A site that mixes greasy and charged groups poses a chemical problem: a binder has to cover the nonpolar side chains without stranding the polar ones away from water. Here, on a BlaI/MecI/CopY family transcriptional regulator from unclassified Candidatus Bathyarchaeota, isoleucines lay among arginines, acids and glutamines. All structures and binding outcomes described here were computed, not measured.

Target sequence: MSTSIQTLTQTKVKVLQPSEPTGRKEEYPTLSLPPNASCPDVIVELLKTDWGRKAPRTLNEIMEAMKLNALHYPKGTVSGRLADMTKKGVLRRIQTERGYGYILIKP

Starting nanobody (VHH): EVQLVESGGGQVETGGSLRLSCQASGSISTIDAVAWFRQRPGKEREFVATIFSEDGVTTYGSSVKGRFTISRDNAKSTVYLQMNSLKPEDTAVYYCYASLKKGWSWGQGTQVTVSS

Modelled complex:
């Protein structure tokens, strides 16, 4: 029962999602950062934007936002920074259908 | 498993207020965070607010910050979304969402319509 209801609810939510996926049609942010910005600084700047505040952002979304801003870090580096920043309380995360979504914490 | 039931949706005029409720049942001790999402007509689902179970920390989407407040009543296993200064662009189906230790759960949604 609960699994069927959850599946139907998630299917209904997925069907109610617009035909536009969360990719480039969401207008990823444009960052103005020095070329030597650290990975944690980039993550903070991304998650400060309206884009970062419209949804908890997954590792894949953060990586795509970095790529579109010509910022390139190995996936393991970004993943490790997200985990470390979450442990330190700079970020929080919630589980989403696409994996963990990260949120910058504001008092 | 966790079940979420939203209530409190309806029609309200611009500038008005409305309070949504999300009552949780089942394995509620597994809930790490409760959030509200909304889907406006023709738009993809967007984040509204989250409250974390462990310490009650809250966070808000940019479009609602300063107008909406998420809160909880642990005795009733209920999370609230107080919506003030409502605008027509707040018209949406509002969904309660629970992030669990393992997995997640969605409510069925409640319609909020803000008229001019």
């Amino acid at each position: 029962m609960s699994t069927s209801i959850q599946t139907l609810t998630q299917t209904k939510v997925k069907v109610l999602q617009p035909s536009e996926p969360t990719g480039r049609k969401e207008e990823y942010p444009t960052l103005s950062l020095p070329p030597n910005a650290s990975c944690p600084d980039v993550i903070v700047e991304l998650l400060k934007t309206d884009w970062g505040r419209k949804a908890p952002r997954t590792l894949n979304e953060i990586m795509e936002a970095m790529k579109l801003n010509a910022l390139h870090y190995p996936k393991g580096t970004v993943s490790g920074r997200l985990a470390d920043m979450t442990k330190k309380g700079v970020l929080r995360r919630i589980q989403t259908e696409r994996g963990y979504g990260y949120i910058l914490i504001k008092p | 498993e966790v079940q979420l039931v939203e209530s409190g949706g309806g029609q309200v005029e611009t500038g008005g207020s409305l309070r949504l409720s999300c009552q949780a049942s089942g394995s509620i001790s597994t809930i790490d965070a409760v959030a509200w999402f909304r889907q406006r007509p023709g738009k993809e689902r967007e984040f509204v607010a989250t409250i974390f179970s462990e310490d009650g920390v809250t966070t808000y989407g940019s479009s609602v910050k300063g107008r909406f407040t998420i809160s909880r009543d642990n005795a009733k296993s209920t999370v609230y979304l107080q919506m003030n200064s409502l605008k027509p662009e707040d018209t949406a189906v509002y969904y309660c969402y629970a992030s669990l230790k393992k997995g997640w759960s969605w409510g069925q949604g409640t319609q909020v319509t803000v008229s001019s």

Residues are numbered sequentially along each chain, not by an antibody scheme. Each variant was built on the best design so far, called the current lead, and compared with it.

## Variant 1: S99I and S105L

Together, these CDR3 substitutions were predicted to weaken binding greatly, and were dropped. The binder's Ser99 had rested against target Ile94 and hydrogen-bonded to the backbone of target Gln95, while binder Ser105 had no consistent contact. The variant could not be placed reliably. Isoleucine may have crowded the serine's polar niche, though either substitution could have been responsible.

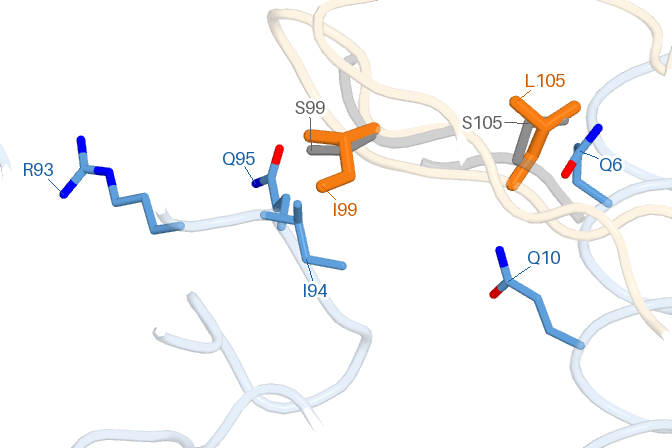
S99I and S105L are overlaid on the earlier pose near target Gln10, Ile94 and Gln95, with old side chains gray, new ones orange and target residues blue. Here and below, any dashes link polar atoms that lie close in one sampled model; a bond that most other predictions lack is treated as absent in the text.

## Variant 2: T50L

Predicted affinity held level with T50L in CDR2, so the current lead stayed. The binder's Thr50 had only grazed target Ile94 and Ile103. Leucine settled against Ile94 and the binder moved somewhat, but the added nonpolar contact brought no net gain.

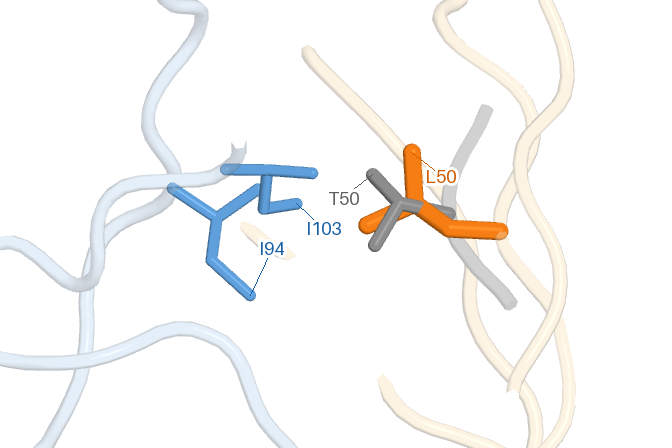
T50L is shown with target Ile94 and Ile103.

## Variant 3: A33W and S105Y

This pair was expected to hurt badly and was discarded. The binder's Ala33, in CDR1, had just brushed target Ile94, and binder Ser105 had no regular partner. No dependable binding position emerged. Tryptophan may have been too large for the alanine's space, but its effect was not separated from the tyrosine's.

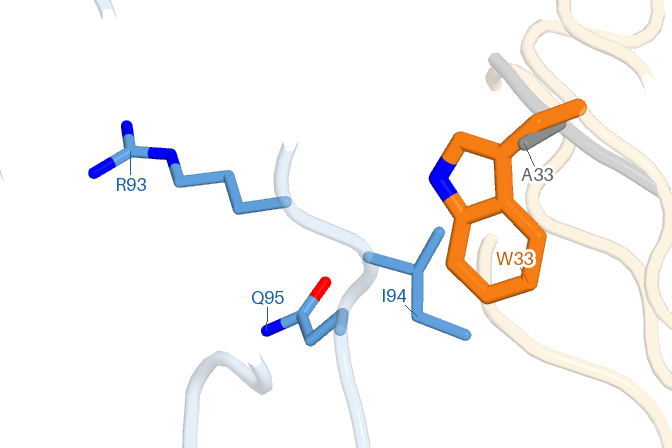
A33W is overlaid on the earlier pose near target Arg93, Ile94 and Gln95.

## Variant 4: F52Y

With F52Y in CDR2, predicted affinity fell, and phenylalanine was retained. The binder's Phe52 had lain against target Arg92 and Ile94, whereas the tyrosine variant's placement was uncertain. The only addition was a hydroxyl, which suggested a poor match for a spot lined by isoleucine and the arginine's carbon chain.

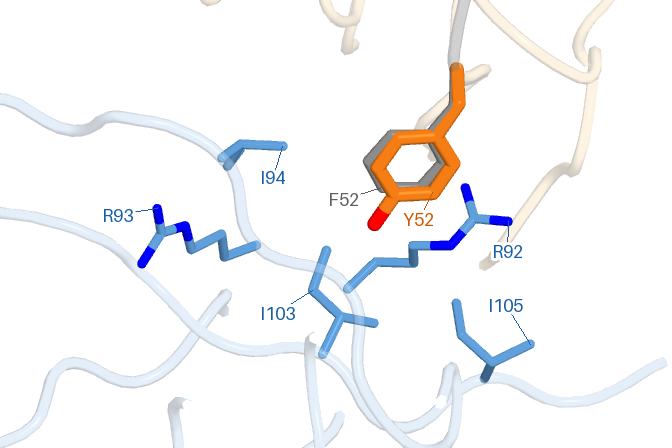
F52Y is overlaid on the earlier pose near target Arg92, Ile94, Ile103 and Ile105.

## Variant 5: T30S and W104P

Predicted affinity rose with T30S and W104P, and this variant became the current lead. Binder position 30, in CDR1, had no lasting contact before or after. In CDR3, proline lay against target Thr96 and Glu97, as tryptophan had. The binder repositioned, and its Thr59 gained contact with target Ile105. That adjustment may have helped, but neither substitution could be credited alone.

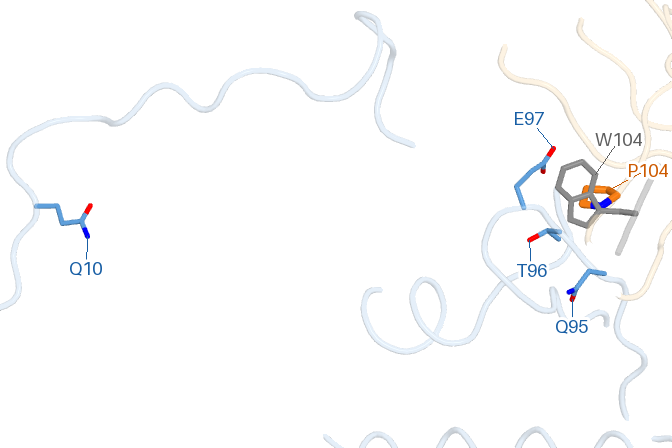
W104P is shown with target Gln95, Thr96 and Glu97.

## Variant 6: D55Y and S99R

These substitutions were predicted to weaken binding sharply and were not kept. The binder's Asp55, in CDR2, had formed a salt bridge with target Arg92, and binder Ser99 had met target Ile94 and Gln95. No trustworthy complex was obtained. Losing the acid and inserting a long cation were both plausible causes.

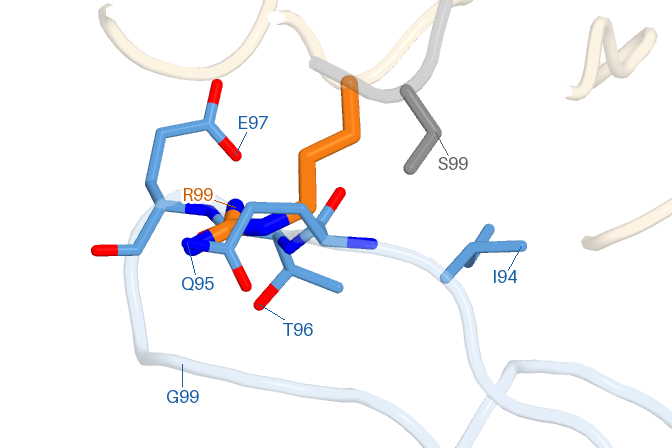
S99R is overlaid on the earlier pose near target Ile94, Gln95, Thr96 and Glu97.

## Variant 7: T50I and G103R

The combination of T50I and G103R was expected to help, and it became the current lead. The binder's Ile50 fitted against target Ile94 and Ile103, both of which threonine had only skimmed. Binder Arg103, in CDR3, remained as marginal to target Gln95 as glycine had been.

Elsewhere, binder Thr59 and the backbone of binder Tyr60 gained hydrogen bonds to target Arg53, and binder Ser62 gained one to target Asp50. Binder Phe47 lost contact with target Pro56, and Thr59 with target Ile103. Isoleucine's branching may have suited the nonpolar patch better than leucine's, although the arginine could also have contributed.

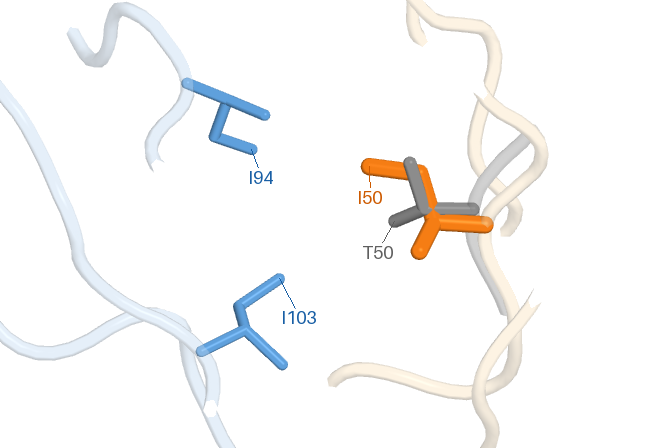
T50I is shown with target Ile94 and Ile103.

## Variant 8: V57Q and L100N

Predicted affinity fell with this pair, leaving the current lead in place. The binder's Val57, in CDR2, had leaned on target Arg92 and Ile105. Glutamine kept the Ile105 contact and hydrogen-bonded to Arg92, but binder Phe47 came away from target Ile103. Binder position 100, in CDR3, stayed at the fringe of target Gln95. The new hydrogen bond apparently did not repay the lost nonpolar contact.

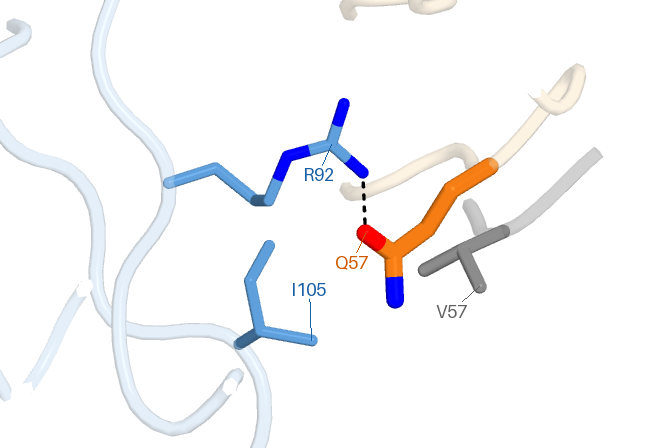
V57Q is shown with target Arg92 and Ile105.

## Variant 9: D55N

On its own, D55N was predicted to weaken binding severely and was set aside. The binder's Asp55 had paired with target Arg92, and with asparagine no reliable arrangement was found. Asparagine has nearly the same shape but no charge, so the salt bridge itself was probably what mattered.

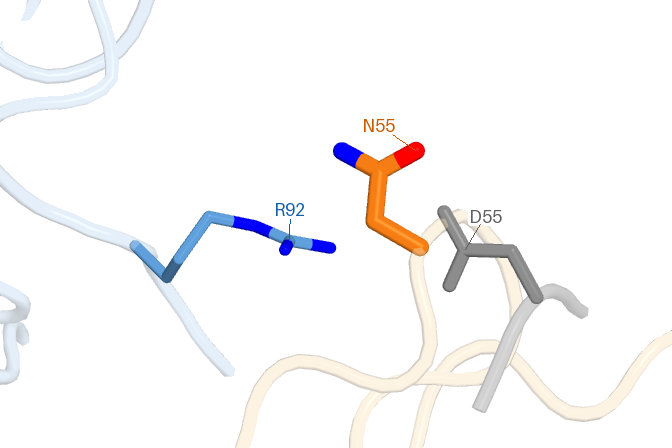
D55N is shown with target Arg92.

## Variant 10: T59Y

Predicted affinity fell steeply with T59Y in CDR2, so threonine stayed. The binder's Thr59 had hydrogen-bonded to target Arg53 and touched target Ile105. Tyrosine spread across target Arg53, Ile103 and Ile105, but without that bond. Binder Tyr60 and Ser62 also lost their hydrogen bonds to target Arg53 and Asp50, and binder Phe47 lost target Ile103. The ring seemed to win its contacts at its neighbors' expense.

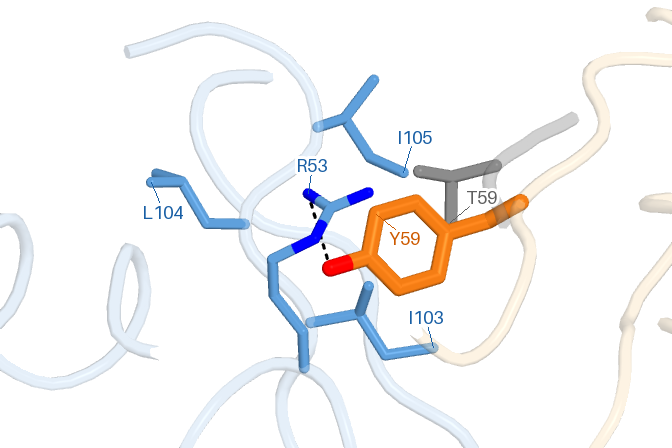
T59Y is shown with target Arg53, Ile103, Leu104 and Ile105.

## Variant 11: F52I and P104R

Combined, these were expected to hurt considerably and were not adopted. The binder's Phe52 had covered target Arg92 and Ile94, and binder Pro104 had adjoined target Thr96 and Glu97. The variant had no convincing placement. Isoleucine may have been a poor substitute for a flat ring, and any attraction between the new arginine and target Glu97 was insufficient to offset the loss.

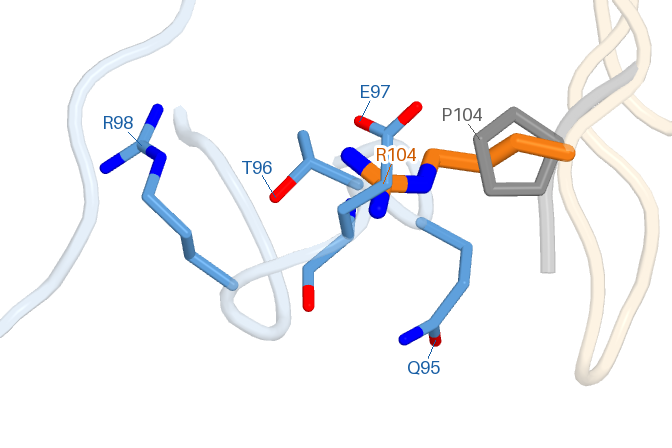
P104R is overlaid on the earlier pose near target Thr96, Glu97 and Arg98.

## Variant 12: V57L and S99E

A large fall in predicted affinity followed V57L and S99E, and neither was kept. The binder's Val57 had met target Arg92 and Ile105, and binder Ser99 had met target Ile94 and the Gln95 backbone. The new complex could not be modelled with confidence. Both side chains grew, and glutamate may have brought charge into a sheltered spot.

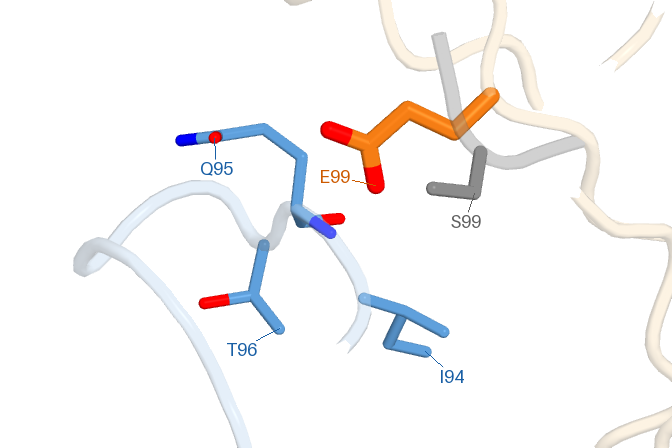
S99E is overlaid on the earlier pose near target Ile94, Gln95 and Thr96.

## Variant 13: L100A

L100A left predicted affinity essentially unchanged, and the current lead stood. Leucine and alanine at this binder position each made only glancing contact with target Gln95, so the larger side chain apparently contributed little.

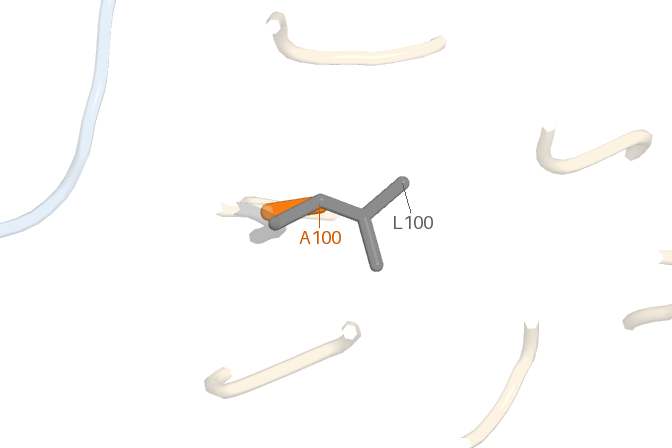
L100A is shown, with no target residue near enough to draw.

## Variant 14: F52L and S99N

This variant was predicted to weaken binding markedly and was discarded. The binder's Leu52 met target Ile105 instead of Arg92 and Ile94. Binder Asn99 merely skirted target Arg92 and Arg93, lacking serine's contact with Ile94 and its bond to the Gln95 backbone.

The binder sat differently, its Phe37 reaching target Ile94. Its Asp55 and Val57 both lost target Arg92, and its Thr59 lost the hydrogen bond to target Arg53. These contacts seemed to depend on a shared alignment, which either substitution might have disturbed.

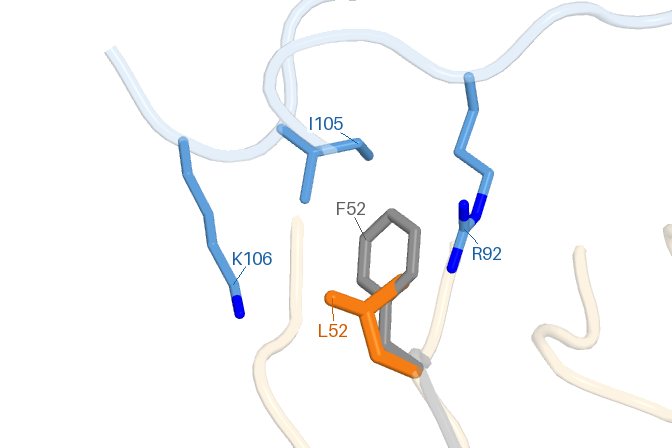
F52L is shown near target Arg92, Ile105 and Lys106, with the old binder overlaid on the new pose.

## Variant 15: D55T and P104R

Predicted affinity fell heavily with these substitutions, and the current lead remained. The binder's Asp55 had bridged to target Arg92, and binder Pro104 had touched target Thr96 and Glu97. The variant's position was unresolved. Given D55N, losing the charge could have been enough, so the arginine's own effect stayed unclear.

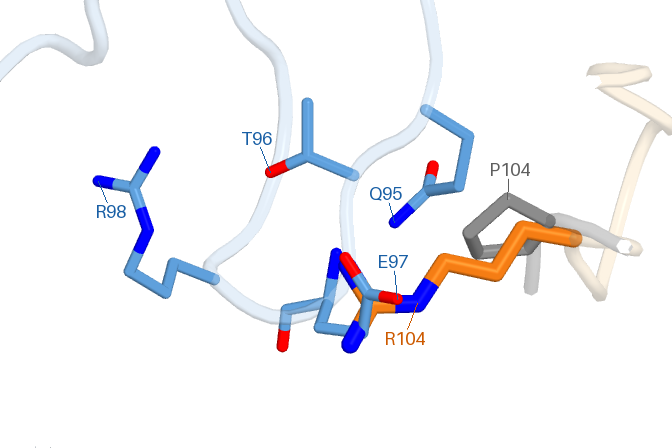
P104R is overlaid on the earlier pose near target Gln95, Thr96, Glu97 and Arg98.

## Variant 16: P104F

P104F was predicted to strengthen binding and became the current lead. The binder's Phe104 lay against target Thr96 and Glu97, the same partners proline had. Its broader ring may have covered their carbon atoms better, although the contacts alone did not explain the gain.

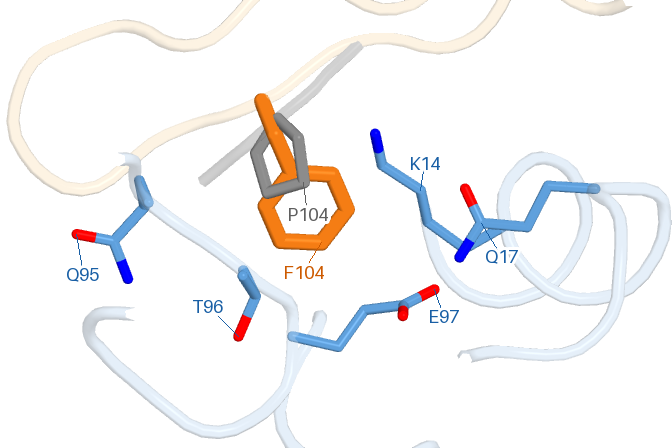
P104F is shown near target Gln95, Thr96 and Glu97, with the old binder overlaid on the new pose.

## Variant 17: D32E and F104W

This pair was expected neither to help nor to hurt, and was not carried forward. Binder position 32, in CDR1, had no steady partner as either acid. Binder Trp104 kept target Thr96 and Glu97 and added Gln95 as the binder shifted. Tryptophan now matched the current lead despite its earlier replacement, suggesting that its value depended on the other substitutions present.

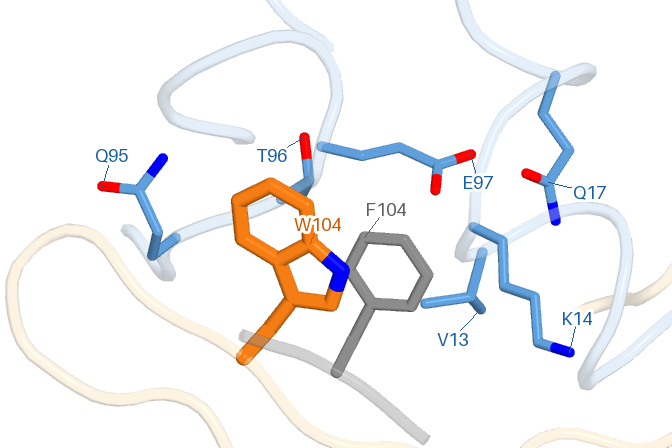
F104W is shown with target Gln95, Thr96 and Glu97.

## Variant 18: I28T and V34I

Predicted affinity stayed about the same with these CDR1 substitutions, so neither was retained. The binder moved somewhat, but neither position engaged the target consistently before or after, which fitted the neutral result.

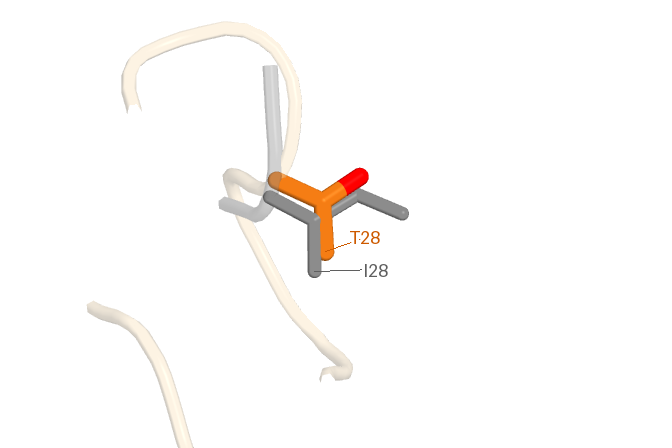
I28T is shown, with no target residue within drawing range.

## What this target wants

The best design overall was variant 16, carrying T30S, T50I, G103R and W104F relative to the start. Its predicted affinity was far higher than the starting nanobody's, and its interface was modelled with confidence.

Final sequence: EVQLVESGGGQVETGGSLRLSCQASGSISSIDAVAWFRQRPGKEREFVAIIFSEDGVTTYGSSVKGRFTISRDNAKSTVYLQMNSLKPEDTAVYYCYASLKKRFSWGQGTQVTVSS

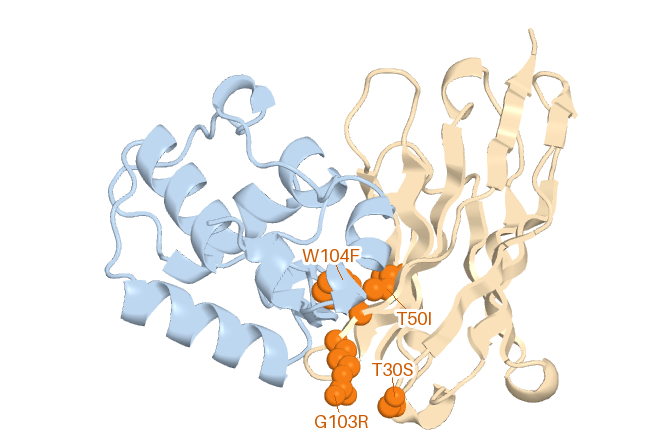
The whole final complex is shown with the target pale blue, the binder pale orange and side chains that differ from the start as orange spheres.

The predictions favored nonpolar cover for target Ile94, Ile103 and Ile105, supplied by binder Ile50, Phe52 and Val57, with an acid at binder position 55 to pair with target Arg92. They favored a small hydroxyl side chain at binder position 59, where threonine joined Tyr60 and Ser62 in bonding to target Arg53 and Asp50. Binder Tyr97 and Ser99 held target Ile94 and the Gln95 backbone, and an aromatic ring at binder position 104 suited target Thr96 and Glu97. Framework contacts, untested by substitution, included binder Phe47 bonding backbone to backbone with target Lys54, and binder Arg45, Tyr95 and Trp106 around target Pro18.

On the binder, the predictions argued against neutralizing Asp55, adding a hydroxyl to Phe52 or placing a bulky ring at position 59. They also disfavored every variant that enlarged Ser99 or made position 52 aliphatic, although each carried a second substitution. Above all, they favored filling nonpolar space while preserving the surrounding salt bridge and hydrogen bonds.